# Designing a nanobody against a Pseudomonas response regulator

Target, a response regulator with a CheY-like receiver domain and a helix-turn-helix DNA-binding domain (the sequence may cover only part of it): MLDVKVDLTCTELDLFTQVVWRLRHAGGCEEEVRRQILLDVTELLKSDYGASYVYDDRKDISTRCVSLNIDQVKLGEYQAHHHVADCITRKMRAQRQAARVDDVIDRRALEASEHYNEFLKPCGMHYGINVFFFQDGRDIGDLRIWRGADQPPFGVRDVLLLKALTPYFEESLSPVQQTPSLLTRREQAVVEHVAAGCSDKEIARLMGIGFTTVRTHLKNAMHKTGASNRTDLAVRGRPQ

Starting nanobody: EVQLVESGGGLVQAGGSLRLSCVASGITISRYMMAWYRQPPGNERDWVATIRISRTKYADSVKGRFTVSRDNAKNTLYLQMNSLEPEDTATYYCWDYNHQIWGQGTLVTVSS

Co-folded model of the target and the binder:
């Protein structure tokens, strides 16, 4: 397929093999799977920043963000208003394969954009490589990996590595292979205890974690499920 | 189940050194992203250092004084803290990115 040969060091081959194994044996909720993917891919591509979303075609927005090393205040601002100015995502998604941002978007236009100056640049994200995954035409997730301006741009080798891993990403994220959970294992455990009628203090004791940690898990679970309060969350968490 | 337990905190004079340990169970730390954070009395939790498979990063306030490392045989993350200053007084936590879990913390007090 490609004329360019890609050589891997023993360390890179080991990491690549471990990534494939983890993708084939992915466990936990889909958020945990996507965090592991981000960690593996940023290690393999020697990159500092990453995010994984699931694109909502009907609303034309990125949802369910999982991030690595991105300023959470800036990420919140992106979700609140900067996503409207996102000049990259639709074009990159249209590639239907791993691609470098610089191969799709003119660099001068990118650096002049509101999206770059208000979100990407302040977060340290300069050179980008994206891949969007589809199953039967439906968006099942993506990877948006970035390097800082003090690193070299992504090369063809980086694109080839992502392309080689794409079938494994698609398999691990496919709804047919397993029903992914929106909640992490900790969040699910907290919700189950809430459904059983436990107080936050009791949950902390039963799980051996801090009270503040319980409250964080509850907050995240309510956000992810759309529950408006603790009672609503408890009803949604009960087994059927 | 993943569990992180910190130890090695205590009282130390300015200029002194301490080595903190974070023993992990339920994961093999050699392949994960781990970090140290600290929470000074009455303040928010601040990032200190991160260790990944191939690299480490440090907050500017600790660079050159603190070193993060791990011992895969003992499944333990370390934070070596040298040239301690009173501003380093805090409860120190280890953190696992993949599972989003924290240890219980270990208190370091640096007297002037």
């Amino acid at each position: 397929m490609l004329d360019v040969k890609v050589d891997l060091t023993c360390t890179e081959l080991d990491l690549f093999t471990q990534v494939v194994w983890r993708l084939r044996h992915a466990g936990g909720c889909e958020e945990e799977v996507r965090r592991q993917i981000l960690l593996d891919v940023t290690e393999l591509l020697k990159s500092d920043y990453g995010a994984s979303y699931v694109y909502d075609d009907r609303k034309d927005i990125s949802t369910r963000c999982v991030s690595l090393n991105i300023d959470q205040v800036k990420l919140g601002e992106y979700q609140a208003h900067h996503h409207v100015a996102d000049c990259i995502t639709r074009k990159m998604r249209a590639q239907r394969q791993a691609a470098r941002v610089d191969d799709v978007i003119d660099r001068r236009a990118l650096e002049a954009s509101e999206h770059y100056n208000e979100f990407l640049k302040p977060c340290g994200m300069h050179y980008g490589i994206n891949v969007f995954f589809f199953q039967d035409g439906r968006d099942i997730g993506d990877l948006r990996i970035w390097r800082g301006a003090d690193q070299p741009p992504f090369g063809v080798r980086d694109v080839l590595l992502l392309k080689a891993l794409t079938p494994y990403f698609e398999e691990s994220l496919s709804p047919v292979q397993q029903t992914p959970s929106l909640l992490t294992r900790r969040e699910q455990a907290v919700v189950e205890h809430v459904a059983a009628g436990c107080s936050d203090k009791e949950i902390a004791r039963l799980m051996g974690i801090g009270f503040t940690t319980v409250r964080t898990h509850l907050k995240n679970a309510m956000h992810k499920t759309g529950a408006s309060n603790r009672t609503d969350l408890a009803v949604r968490g009960r087994p059927q | 189940e993943v569990q992180l337990v910190e130890s090695g905190g205590g009282l130390v004079q300015a200029g002194g050194s301490l080595r903190l340990s974070c023993v992990a169970s339920g994961i093999t730390i050699s392949r994960y992203m781990m970090a140290w954070y600290r929470q000074p009395p009455g303040n928010e939790r601040d990032w200190v250092a991160t260790i990944r498979i191939s690299r480490t990063k440090y907050a500017d306030s600790v660079k050159g004084r603190f070193t993060v490392s791990r011992d895969n045989a003992k499944n333990t993350l370390y934070l070596q803290m040298n040239s301690l200053e009173p501003e380093d007084t805090a409860t120190y936590y280890c953190w696992d990115y993949n599972h989003q879990i924290w240890g219980q913390g270990t208190l370091v007090t640096v007297s002037s």

The site spans the target's helical residues from Thr11 to Glu43, strand residues including Asp48, Ser67 and Leu68, and nearby loops. Numbering runs sequentially along each chain, without an antibody scheme. Nothing was tested at the bench: all structures and effects on binding are computed. Every change is to the nanobody, and each variant is compared with the running best, initially the starting design.

## CDR2 and the Glu43 helix

What does changing arginine 52 to methionine do?

Prediction: The variant ranks higher and becomes the running best. Arg52 makes a hydrogen bond to the target's Thr42 and a salt bridge with Glu43; Met52 only packs against Glu43. The binder's Arg31 gains bonds to Gln36 and Asp40, and its Ile53 reaches Leu15, which may outweigh the loss.

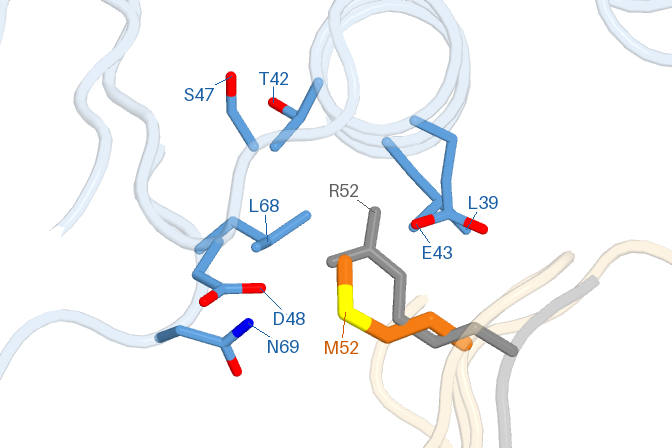
Arginine 52 to methionine near Thr42 and Glu43, with the old side chain gray, the new one orange and target residues blue. Throughout, dashed lines are the polar contacts of just the one model drawn; the text counts only contacts that most of the models share.

What about isoleucine 53 to histidine, arginine 55 to asparagine and histidine 99 to arginine?

Prediction: Together they rank far lower, with no reliable pose. At stake are Ile53's packing on the target's Leu15, Leu39, Asp40 and Glu43, Arg55's salt bridge with Asp48, and His99's contact with Glu32. No single change can be blamed.

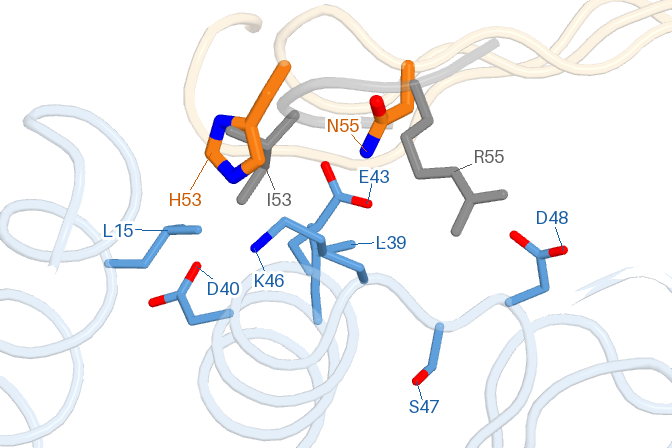
Isoleucine 53 to histidine and arginine 55 to asparagine, overlaid on the earlier pose near Leu15, Glu43 and Asp48.

## CDR1 and CDR3 around Gln36

How does tyrosine 32 to phenylalanine fare?

Prediction: It is a poorer predicted binder. Tyr32 rests against the target's Gln36, whereas Phe32 meets Leu68 in a different pose. Removing the hydroxyl may favor this more hydrophobic neighbor.

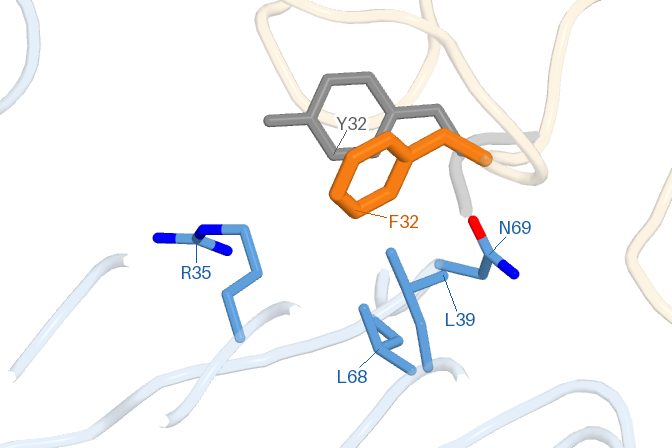
Tyrosine 32 to phenylalanine near Leu39 and Leu68, with the old binder overlaid on the new pose.

What follows from tyrosine 32 to glutamine, isoleucine 53 to glutamate and tyrosine 97 to leucine?

Prediction: The variant ranks lower. The pose shifts, and neither Gln32 nor Glu53 holds a steady contact. Leu97 packs on the target's Leu39 and Leu68 but lacks Tyr97's hydrogen bonds to Arg35 and Ser67.

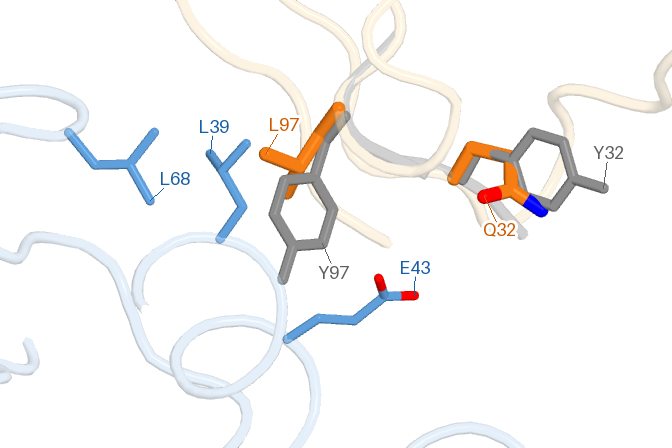
Tyrosine 97 to leucine and tyrosine 32 to glutamine near Leu39 and Leu68, with the old binder on the new pose.

And asparagine 98 to proline?

Prediction: This is predicted to be very damaging, leaving no dependable pose. Asn98 bonds to the target's Gln36 and, through its backbone, to Arg35. Proline lacks an amide hydrogen and restricts the backbone, which probably disrupts this arrangement.

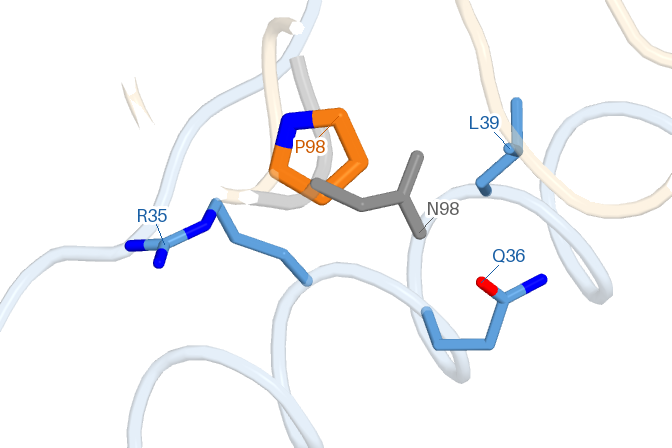
Asparagine 98 to proline, overlaid on the earlier pose near Arg35 and Gln36.

What if tyrosine 32, serine 54 and tyrosine 97 all change to arginine?

Prediction: The variant ranks far lower and cannot be placed confidently. Ser54 bonds to the target's Glu43, while the tyrosines lie against Gln36 and Arg35. Three long, positive side chains may crowd the site or repel Arg35.

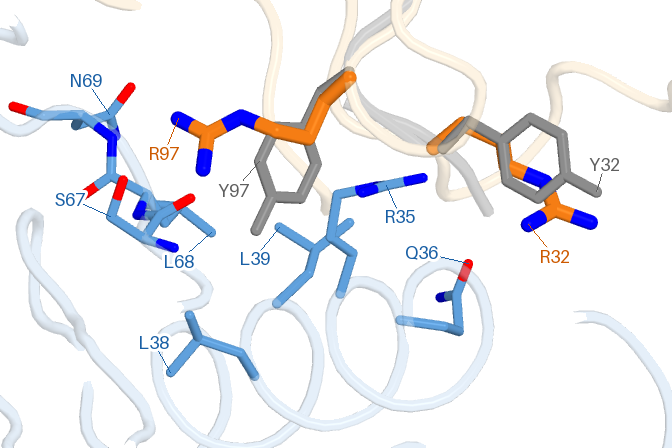
Tyrosines 97 and 32 to arginine, overlaid on the earlier pose near Arg35, Gln36 and Leu68.

## The strands at Asp48 and Ser67

What happens with arginine 55 to phenylalanine?

Prediction: It is a much poorer predicted binder, with no trustworthy pose. Arg55 pairs with the target's Asp48 and hydrogen-bonds to the Lys46 backbone. A nonpolar ring can do neither, which likely explains the drop.

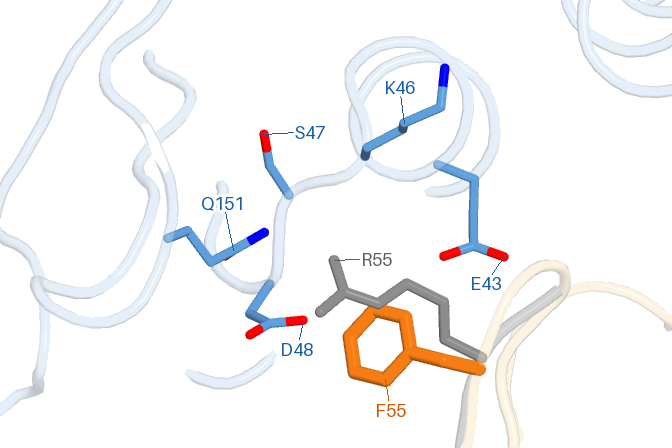
Arginine 55 to phenylalanine, overlaid on the earlier pose near Lys46 and Asp48.

How about methionine 52 to phenylalanine, arginine 55 to glutamate and tyrosine 97 to lysine?

Prediction: The set is predicted to be tolerated, ranking about level, and the running best stays. Glu55 loses Asp48, but the nanobody docks differently: Phe52 trades the target's Glu43 for Asp71, and Lys97 bonds to Ser67 and touches Gln72. These contacts may compensate.

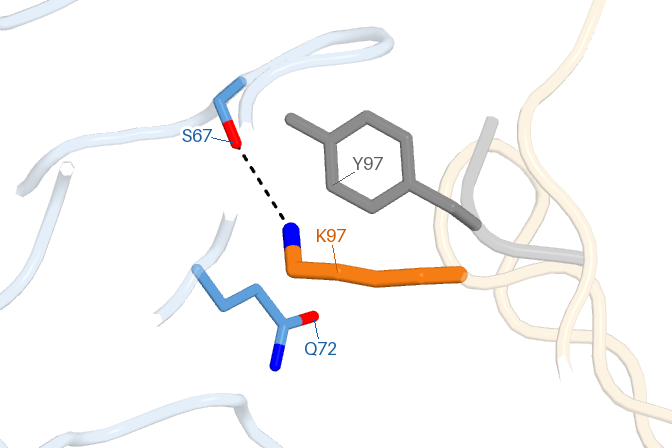
Tyrosine 97 to lysine near Ser67 and Gln72, with the old binder on the new pose.

What comes of isoleucine 53 to lysine, tyrosine 97 to glutamate and histidine 99 to lysine?

Prediction: The combination is predicted to be very harmful, and no convincing pose emerges. Charges replace side chains that pack against the target's Leu15, Leu39, Leu68 and Glu32. Burying them may be costly, though their effects cannot be separated.

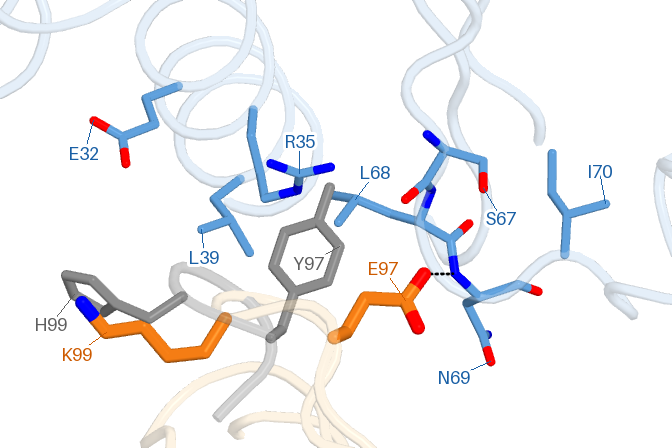
Tyrosine 97 to glutamate and histidine 99 to lysine near Glu32, Arg35 and Leu68.

## Around Leu39 and Leu15

What is the effect of methionine 33 to leucine?

Prediction: The change is predicted to be advantageous and is carried forward. Leu33 keeps the target's Leu39 and Leu68 but drops Asn69. The binder's Tyr97 gains a hydrogen bond to the Arg35 backbone, while its Ile53 leaves Leu15 and Asp40. A shorter, branched side chain may fit the leucine pair more snugly.

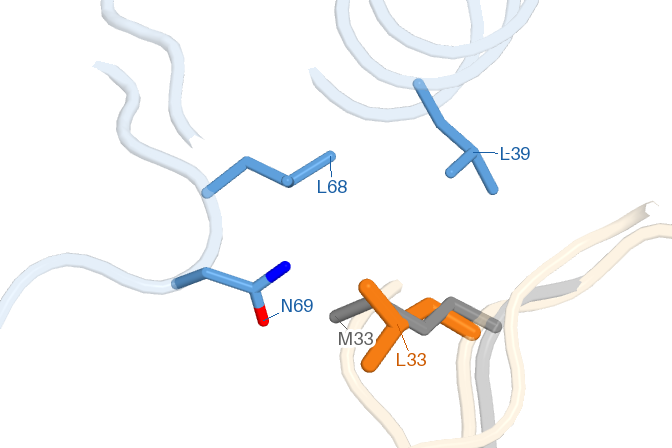
Methionine 33 to leucine near Leu39, Leu68 and Asn69.

And asparagine 98 to isoleucine?

Prediction: This gives a better predicted binder, the new running best. Ile98 retains the backbone bond to the target's Arg35 and replaces the Gln36 hydrogen bond with packing on both residues, though Tyr97 loses its newly gained bond. Isoleucine plausibly suits the nonpolar stems of these polar side chains.

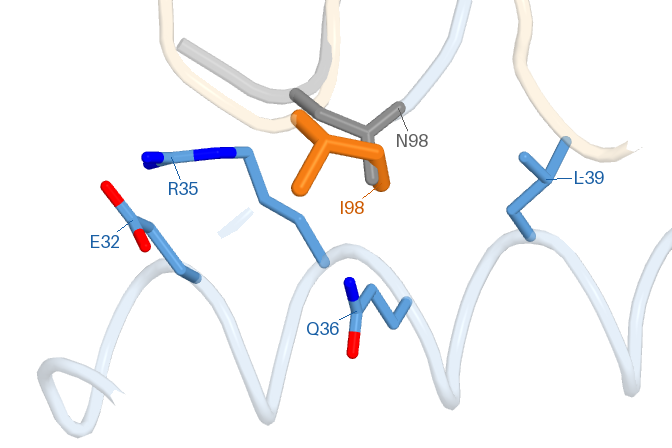
Asparagine 98 to isoleucine near Arg35 and Gln36.

What do tyrosine 32 to glutamate, isoleucine 53 to arginine and isoleucine 101 to threonine do?

Prediction: The variant ranks higher, and all three are kept. Arg53 preserves the backbone bond to the target's Glu43, packs on Leu15 and adds a salt bridge with Asp14, while the binder's Ser54 loses a bond to Glu43. Position 32 only grazes the target before and after, and 101 makes no lasting contact. The salt bridge may help, but no variant isolates it.

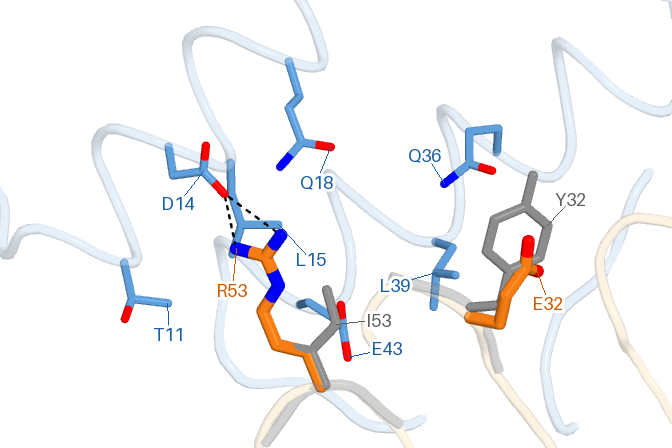
Isoleucine 53 to arginine and tyrosine 32 to glutamate near Asp14, Leu15 and Leu39.

## Beside Glu43 and Arg35

How does methionine 52 to lysine fare?

Prediction: It ranks far lower. Lys52 adds bonds to the target's Thr42 and Glu43, yet the binder's Arg53 loses Asp14 and Glu43, its Leu33 loses Leu68, and its Arg31 nears the like-charged target Arg22. The local gain seems to pull the wider interface out of position.

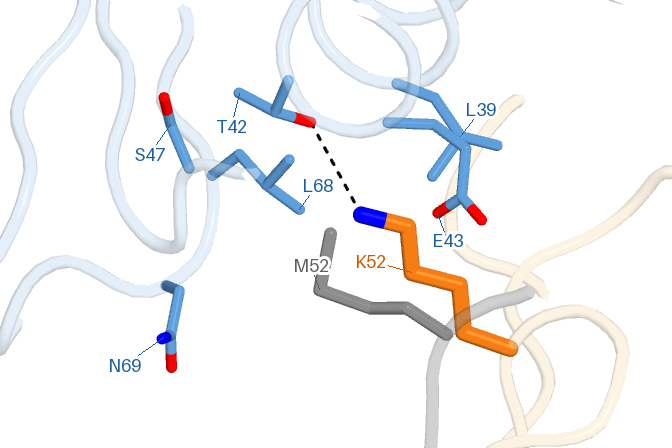
Methionine 52 to lysine near Leu39, Thr42 and Glu43.

What about methionine 52 to histidine?

Prediction: This is predicted to be very harmful. His52 packs on the target's Leu39 instead of Glu43, and the same Leu33 and Arg53 contacts vanish. A rigid, polar ring may fit less readily than flexible methionine.

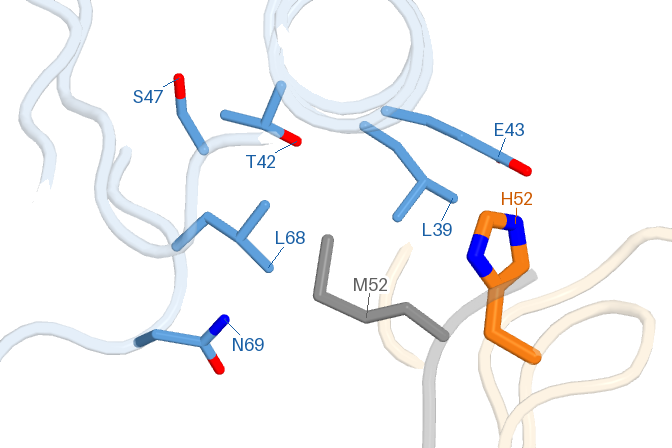
Methionine 52 to histidine near Leu39 and Glu43.

What happens on changing isoleucine 98 back to asparagine?

Prediction: The variant is a poorer predicted binder. Asn98 keeps the backbone bond to the target's Arg35 and touches Gln36, but no longer packs on Arg35, supporting the idea that nonpolar coverage matters here.

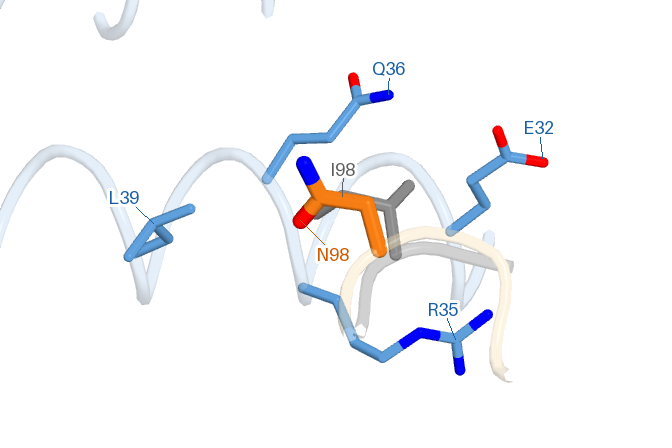
Isoleucine 98 to asparagine near Arg35 and Gln36.

## The whole interface

The best design carries Glu32, Leu33, Met52, Arg53, Ile98 and Thr101. It ranks far higher than the start, with a confidently predicted interface.

Final nanobody: EVQLVESGGGLVQAGGSLRLSCVASGITISRELMAWYRQPPGNERDWVATIMRSRTKYADSVKGRFTVSRDNAKNTLYLQMNSLEPEDTATYYCWDYIHQTWGQGTLVTVSS

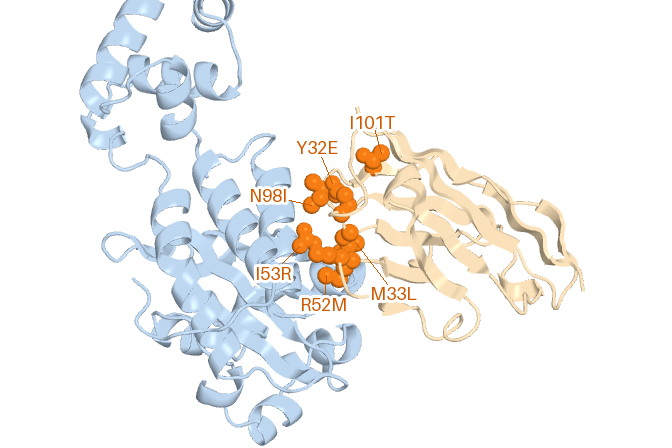
The final complex, with the target pale blue, the binder pale orange and changed side chains as orange spheres.

The predictions favor a nonpolar center: binder Leu33 against the target's Leu39 and Leu68, Ile98 over Arg35 and Gln36, and flexible, uncharged Met52 beside Glu43. Tyr97 packs on Arg35 and Leu68 and bonds to the Ser67 backbone, although it was only ever changed alongside other residues. Around this center, positive side chains meet the target's acids: Arg31 and Arg53 at Asp14, Arg55 and Lys57 at Asp48.

In this pose, the predictions argue against proline at 98, phenylalanine at 32 or 55, and arginine, lysine or histidine at 52. They favor a salt bridge only when the surrounding contacts survive it.